# Designing a minibinder for TsaE

The target is the tRNA threonylcarbamoyladenosine biosynthesis protein TsaE, from the Bacteroidota/Chlorobiota group.

Target sequence: MTSLRSHSAEETMRFGNTFALSLKRGDVVAFIGELGSGKTHFISGVCAGLGAHGHISSPTFTIINEYPADGFSVVHIDLYRIVSRADFAELGIGEYFNDRSICLIEWGERIIDYLPDEYVKVKLTYGAEDSERLITIDQVLRESKKASGVVA

Starting binder sequence: MTAEELAKLTAKEAVEYAKENDIEGLEIIFADAKDEDGELIPTSSSTVILSENEEIQKKQFLLALLILRNAIKEGIPLEVELIPKKGKKKKKKR

Computed backbone of the complex, before any changes:
């Protein structure tokens, strides 16, 4: 577990920029946090650090935005409006889990069953002070779905 | 080990160092200023509890070292502490 304590939106964005440098093609990042917790600032920093080209904004209505970078794509996914498991399957989100993309998934806790066995979880919460944000970063490595996959 | 020395390691080297020195964690404290006694007045921090899984641990160090290097480059006052496993802290002598 890695914990970051930020005391400004600008610092949260800078942490996102630095975090981006630890990512490689094929990485999937699931973001968890309430509205106003700093997800947008952190993700903005991540996109900048990855060298994503174009106007970066949360894809709340489009659900999925792709941005070209140097040698890979940054795929920004916002699941705020998607709550059905059938919708997740039909969206084909798993097709973006490949070695030519880095996926940034807002509200990623909603699709844990579809995430690869190895992913990064970023949780943002309010701190003790108005400007303070607590950011936890966990590298998740699940034992594959061997218990459920064996039956299939 | 100093912040500057740690910042020069690769993530792989940091994993090896932590193993050789029985390190279970890392703390980086950032500050805008120091008080009259020279103590940091903390504003932000990074805390790492190292995984027993070496591949995860390497990724933890990769991020921690990037944060550390960026802070040094920007001249942000900071303090680094390597957290030893319990009961092993006083065994260093080489």
């Amino acid at each position: 577990m890695t914990s970051l304590r930020s005391h400004s939106a600008e610092e949260t964005m800078r942490f996102g920029n630095t975090f981006a440098l630890s990512l490689k093609r094929g990485d999937v990042v699931a973001f968890i946090g309430e509205l106003g917790s700093g997800k947008t600032h952190f993700i903005s920093g991540v996109c900048a650090g990855l060298g994503a080209h174009g106007h970066i904004s949360s894809p709340t209505f489009t659900i999925i935005n792709e941005y070209p970078a140097d040698g890979f794509s940054v795929v920004h996914i916002d699941l705020y409006r998607i709550v059905s498991r059938a919708d997740f399957a039909e969206l084909g989100i798993g097709e973006y889990f490949n070695d030519r993309s880095i996926c940034l998934i807002e509200w990623g806790e909603r699709i844990i069953d579809y995430l690869p066995d190895e992913y990064v979880k970023v949780k943002l919460t309010y701190g003790a002070e108005d400007s303070e944000r607590l950011i936890t970063i966990d590298q998740v490595l699940r034992e594959s779905k061997k218990a459920s996959g064996v039956v299939a | 080990m100093t912040a500057e020395e740690l910042a020069k390691l690769t993530a792989k080297e940091a994993v090896e160092y932590a193993k050789e020195n029985d390190i279970e964690g890392l703390e980086i404290i950032f500050a805008d200023a120091k008080d009259e006694d020279g103590e940091l007045i903390p504003t932000s921090s990074s805390t790492v509890i190292l995984s027993e899984n070496e591949e995860i641990q390497k990724k933890q160090f990769l991020l921690a070292l990037l944060i550390l290097r960026n802070a040094i480059k920007e001249g942000i006052p900071l303090e680094v502490e390597l957290i030893p496993k319990k009961g092993k802290k006083k065994k260093k002598k080489r």

All structures and binding effects here are predicted by computer, not measured in a lab.

1. The first variant is L62R+E74H, both in the binder's third helix. L62 rests against the target's S22, while E74 only grazes the target's R14. Taken as a pair, these changes are predicted to make the binder hold the target less tightly than the starting design, which stays the running best. The variant has no reliable predicted placement, so there are no new contacts to read. A charged arginine may sit poorly where leucine lay against the target, but either change could be responsible.

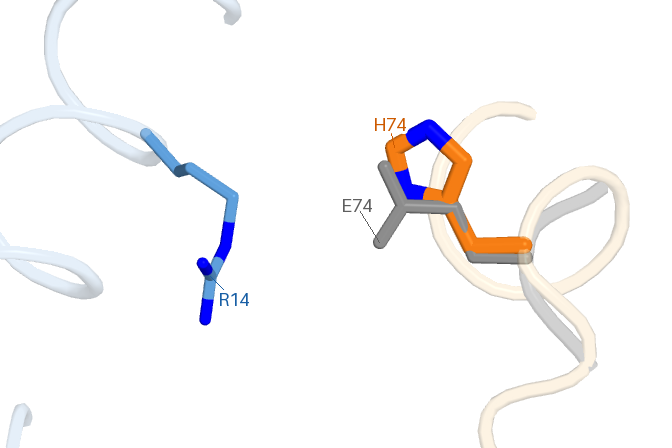
E74H near the target's R14, with the variant laid onto the earlier design's pose, the old side chain in gray, the new one in orange and target residues in blue. The close-ups each come from a single predicted structure, whose polar contacts are dashed; only those that persist from model to model count as bonds in the text.

2. T47E falls in the binder's second strand, where T47 makes a backbone-to-backbone hydrogen bond with the target's S3. Relative to the running best, T47E is predicted to bind better, and it is carried forward. E47 makes the same backbone bond and picks up no new partner, so the contacts don't explain the gain.

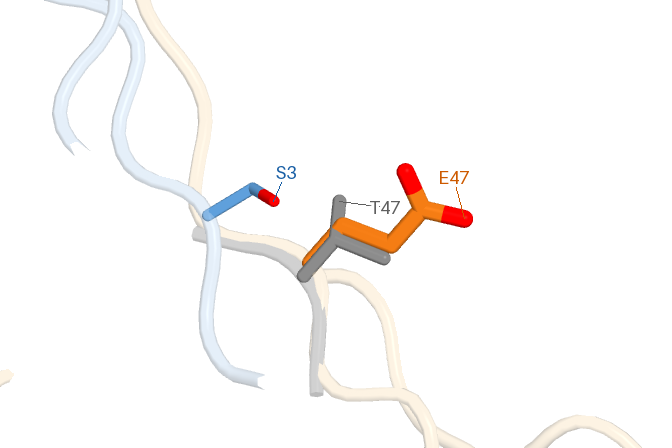
T47E beside the target's S3.

3. E47D+L66S shortens the acid that pairs with the target's S3 and replaces a third-helix leucine lying against the target's L21 and S22. Here the predicted binding is on par with that of the running best, and neither change is kept. D47 retains the backbone bond, while S66 only brushes the target's T18 and L21. The binder's L63 also trades its contact with the target's I137 for one with T18. Losing a leucine at no net cost suggests that position 66 is not a main anchor, though the two changes could be offsetting each other.

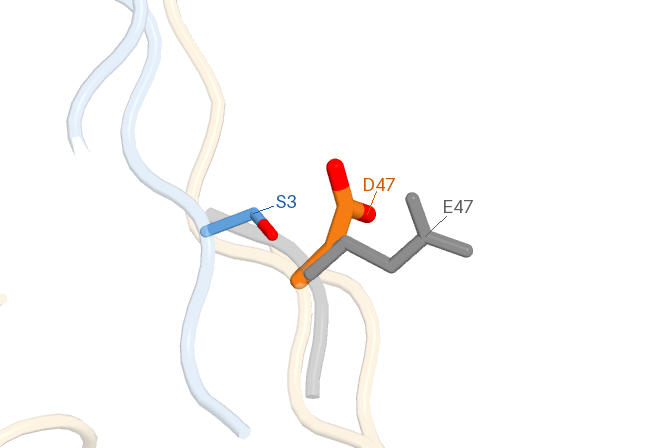
E47D next to the target's S3.

4. L63M alters a third-helix leucine that nestles against the target's F19 and I137. With L63M in place, the binder is predicted to underperform the running best by a wide margin, so leucine stays. The model cannot settle on how this variant meets the target. Methionine is also hydrophobic, but it is longer, unbranched and more flexible, so the likely lesson is that this spot needs leucine's shape as well as its greasiness.

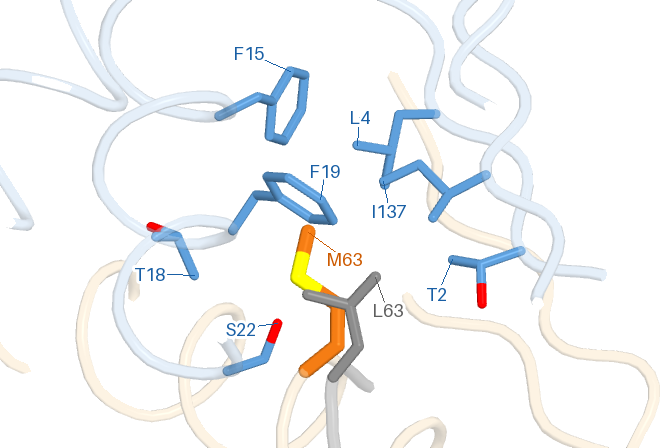
L63M among the target's T2, L4, F15, T18, F19, S22 and I137.

5. K59H+L66Y makes two changes in the third helix. K59 forms a salt bridge with the target's E118 and leans on Q139, although it also sits near the target's like-charged K24. L66 lies against the target's L21 and S22. This variant is expected to bind far less tightly than the running best, and it is dropped. No trustworthy arrangement of the complex emerges. Histidine is shorter than lysine and mostly uncharged, so it would probably lose the salt bridge, and tyrosine may crowd the target's helix. The blame can't be divided between them.

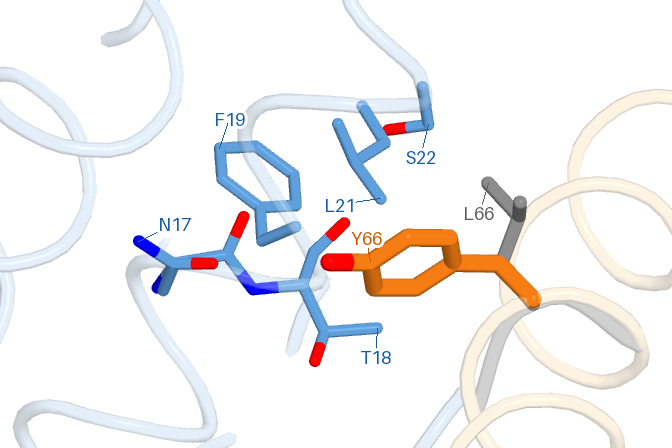
L66Y, laid onto the earlier design's pose, with the target's N17, T18, F19, L21 and S22.

6. I56L swaps one isomer for another at a third-helix position that touches the target's Q139. Relative to the running best, I56L is predicted to bind worse, so isoleucine remains. L56 still meets Q139 and also reaches the target's L141, which leaves the loss unexplained by the contacts. Isoleucine's branch close to the backbone may simply fit better here. Touching more of the target does not guarantee a better prediction.

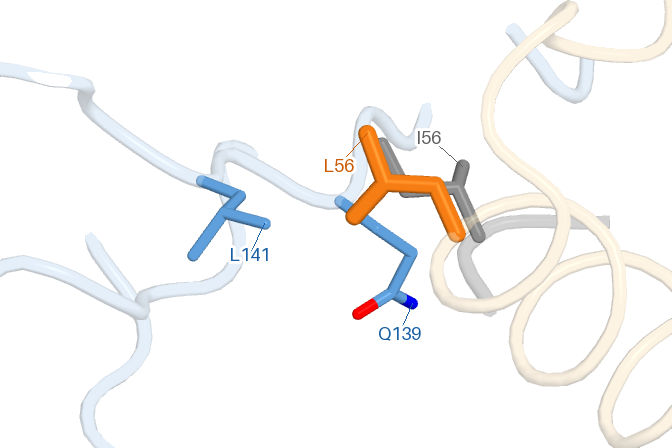
I56L with the target's Q139 and L141.

7. S45F+N70Y introduces two aromatic rings. S45, in the second strand, shares a backbone hydrogen bond with the target's R5, and N70, in the third helix, makes only glancing contact with the target's T18. The binding computed for this variant is about level with that of the running best, which stays as it is. F45 lies against R5 in place of the backbone bond, and Y70 lies against the target's R14. The binder's S44 also switches its hydrogen bond from the target's E11 to the backbone of R5. Rings often stack well on arginine, but any such benefit may be cancelled by the disturbed hydrogen bonding.

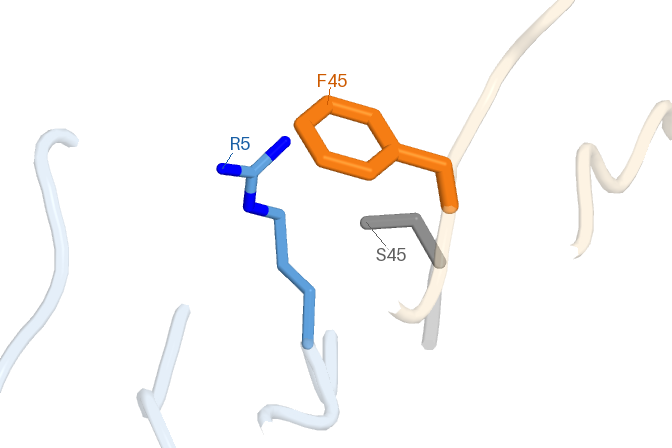
S45F alongside the target's R5.

8. D32S removes a negative charge from a binder loop, where D32 just skims the target's H7. With D32S in place, the binder appears in the model to match the running best, and the change is not adopted. S32 has no lasting contact with the target. The aspartate's faint touch was probably contributing little.

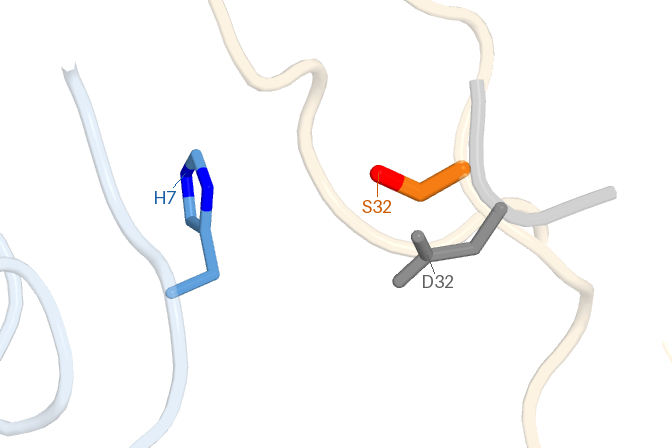
D32S near the target's H7.

9. I67F enlarges a third-helix residue that sits against the target's L4 and T18. Taken alone, the I67F variant is predicted to bind the target more tightly than the running best, and it takes over that role. F67 keeps both contacts and adds the target's F15 and F19. The ring appears to fill a hydrophobic space between the target's first strand and its neighboring helix, reaching two aromatic side chains that isoleucine could not.

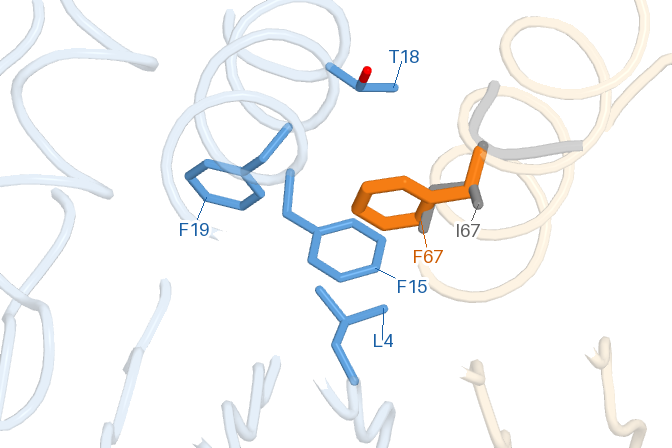
I67F with the target's L4, F15, T18 and F19.

10. E55K+E74R turns two third-helix acids into bases. E55 has only a light touch on the target's L141, and E74 now has no consistent partner on the target. Relative to the running best, E55K+E74R is expected to bind better, and both changes are kept. K55 forms a salt bridge with the target's E118, which the binder's K59 already engages. R74 lies against the target's R14 despite their like charges, and the binder's T43 gains a backbone hydrogen bond to the target's H7. Replacing repulsion with attraction near E118 is the simplest explanation, but the pair was tested together, so neither change can claim the credit.

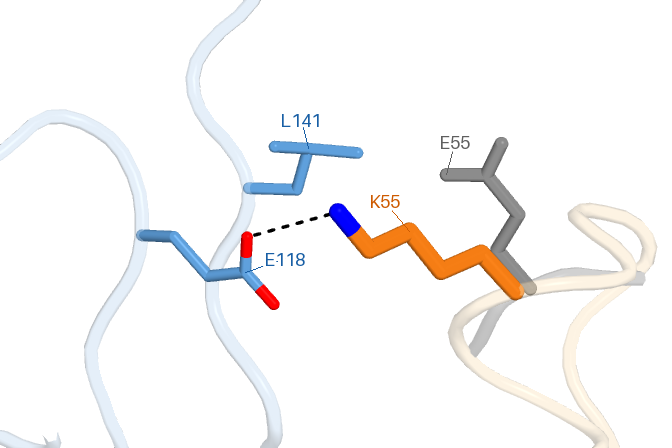
E55K with the target's E118 and L141.

11. E47D now comes on its own, trimming one carbon from the strand residue whose backbone bonds to the target's S3. Its predicted binding is on par with that of the running best, so E47 stays. D47 preserves the backbone bond, and the length of the acid seems to matter little. This also makes it more likely that L66S was close to neutral in variant 3.

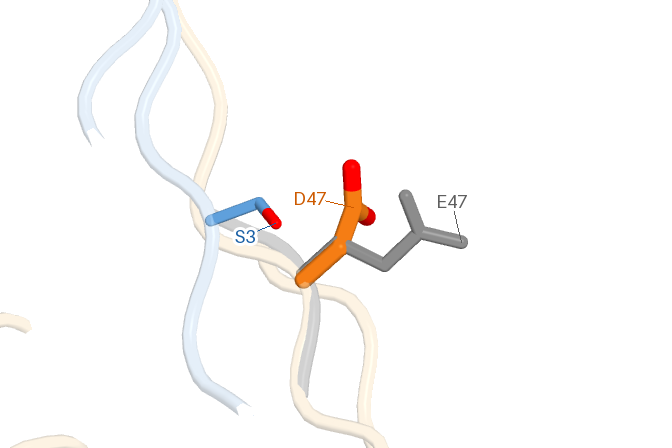
E47D beside the target's S3.

12. S46V changes a small polar residue in the second strand that only brushes the target's T2, S3 and L4. With S46V in place, the binder is expected to outbind the running best, and this variant becomes the new one. V46 settles against L4, which the binder's F67 also touches. Valine is hydrophobic and favors strand geometry, so it probably both extends the nonpolar patch and steadies the strand that pairs with the target.

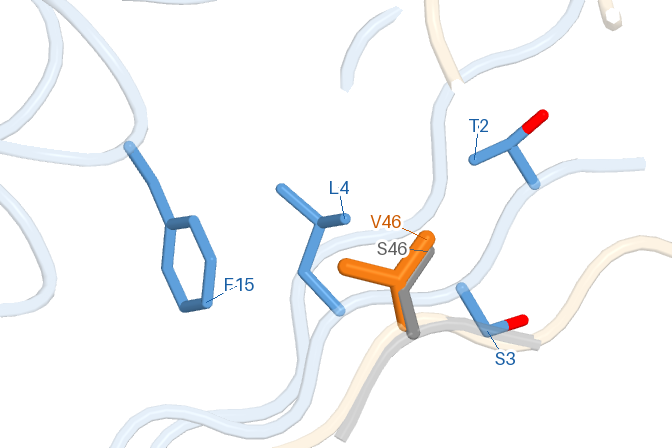
S46V with the target's T2, S3, L4 and F15.

13. Q60S+L62Q returns to the third helix. Q60 grazes the target's M1 and T2, while L62 no longer has a persistent contact with the target. This variant is predicted to bind far less tightly than the running best, and it is set aside. S60 grazes the same two residues, and Q62 finds no regular partner. Elsewhere the binder's L63 gains a contact with T2, and its N70 gains a hydrogen bond to the target's T18. None of that explains so large a drop. The changes may weaken the binder's own fold, since serine is a poor helix former and glutamine cannot replace leucine's hydrophobic bulk.

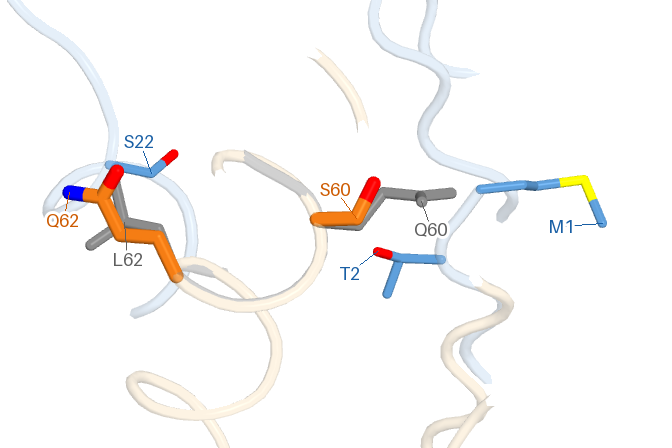
Q60S+L62Q with the target's M1, T2 and S22.

14. F30L+N70D pairs a change in the binder's first strand, where F30 rests on the target's F15, with one in the third helix, where N70 lightly touches the target's T18. Relative to the running best, F30L+N70D is predicted to bind better, and both changes go forward. L30 still meets F15, and D70 skims the target's R14 and T18. The smaller leucine may fit more comfortably at F15, or the new negative charge may complement R14, although no salt bridge appears. The contacts change too little to say which matters.

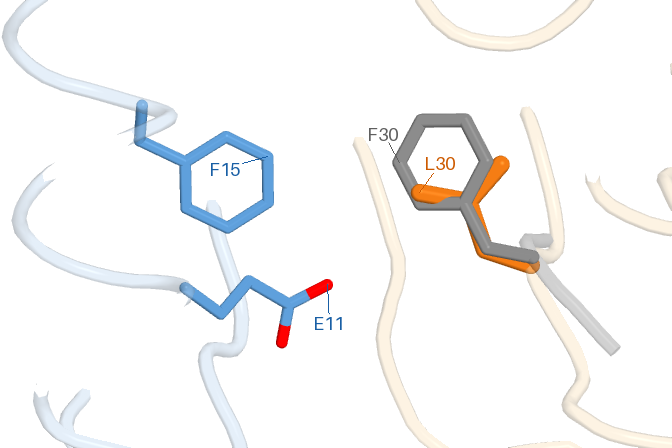
F30L with the target's E11 and F15.

15. S44G removes a second-strand side chain from a residue that hydrogen bonds to the target's E11. The binding predicted for this variant is weaker than that of the running best, so serine is retained. G44 has only faint contact with the target's R5, H7 and E11, and the binder's neighboring T43 no longer rests against H7. Losing the hydrogen bond and adding glycine's flexibility probably loosens this end of the strand.

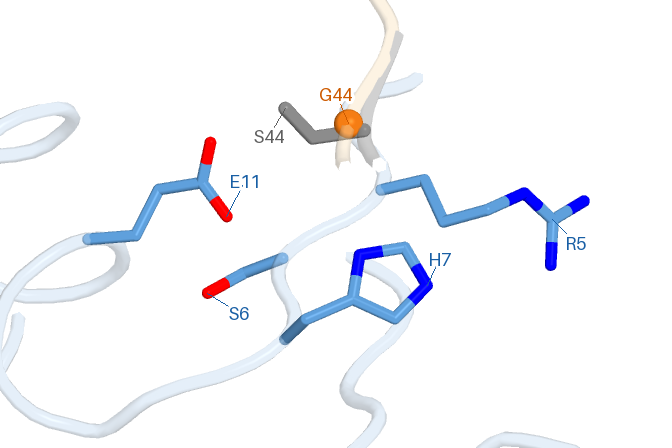
S44G with the target's R5, S6, H7 and E11.

16. E47W+F67G adds bulk in the second strand and takes it away in the third helix. E47 makes the backbone bond with the target's S3, and F67 presses against the target's L4, F15 and T18. With E47W+F67G in place, the binder is predicted to fall far short of the running best, and the variant is discarded. It has no dependable modelled position on the target. Glycine would empty the space that phenylalanine filled and could destabilize the helix, which fits the gain from I67F, but the tryptophan may contribute too.

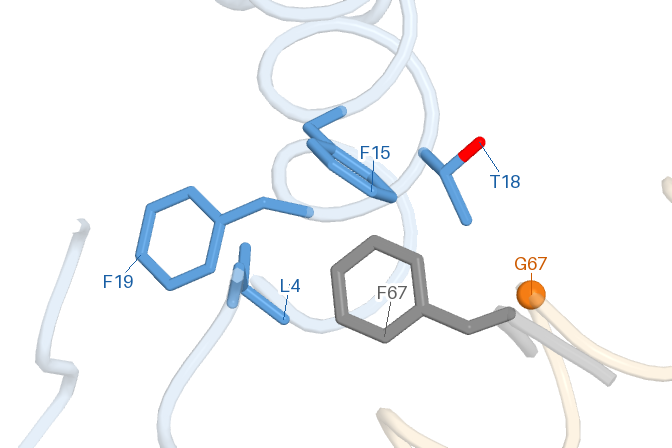
F67G, laid onto the earlier design's pose, with the target's L4, F15, T18 and F19.

The best design overall is variant 14, which carries F30L+S46V+T47E+E55K+I67F+N70D+E74R. It is predicted to bind far better than the starting design, and its interface is modelled with confidence.

Final binder sequence: MTAEELAKLTAKEAVEYAKENDIEGLEIILADAKDEDGELIPTSSVEVILSENEKIQKKQFLLALLFLRDAIKRGIPLEVELIPKKGKKKKKKR

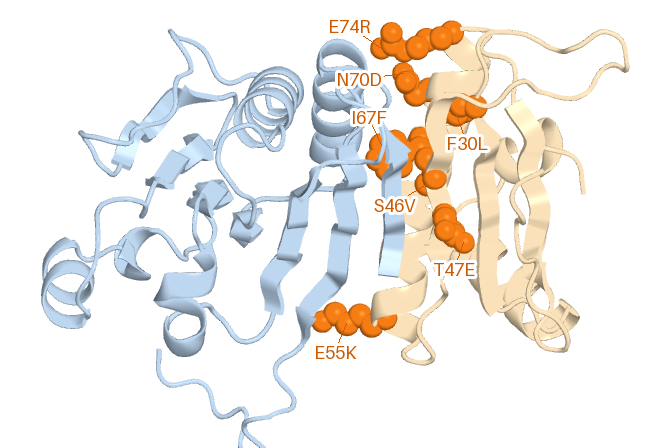
The whole final complex, with the target in pale blue, the binder in pale orange and the side chains that differ from the start as orange spheres.

So what does TsaE want from a binder? The predictions favor a strand that pairs with the target's first strand, with backbone bonds from the binder's S45, E47 and I49 to the target's R5, S3 and M1. Along that strand they favor serine at 44 to bond with the target's E11, valine at 46 to cover the target's L4, and an acid of either length at 47.

They also favor well-fitted hydrophobic side chains on the adjoining helix: phenylalanine at 67 against the target's L4, F15 and T18, leucine at 63 against F19 and I137, and isoleucine at 56 against Q139 and L141. The binder's L66 covers the target's L21 and S22 but seems to tolerate serine. Lysines at 55 and 59 meet the target's E118, and the binder's L30 and R74 meet the target's F15 and R14, though changes at these four positions were only ever assessed in pairs.

The predictions disfavor glycine at 44 and even the conservative-looking L63M and I56L. On the weaker evidence of paired changes, they also argue against K59H+L66Y, E47W+F67G and either tested pair that makes position 62 polar or charged.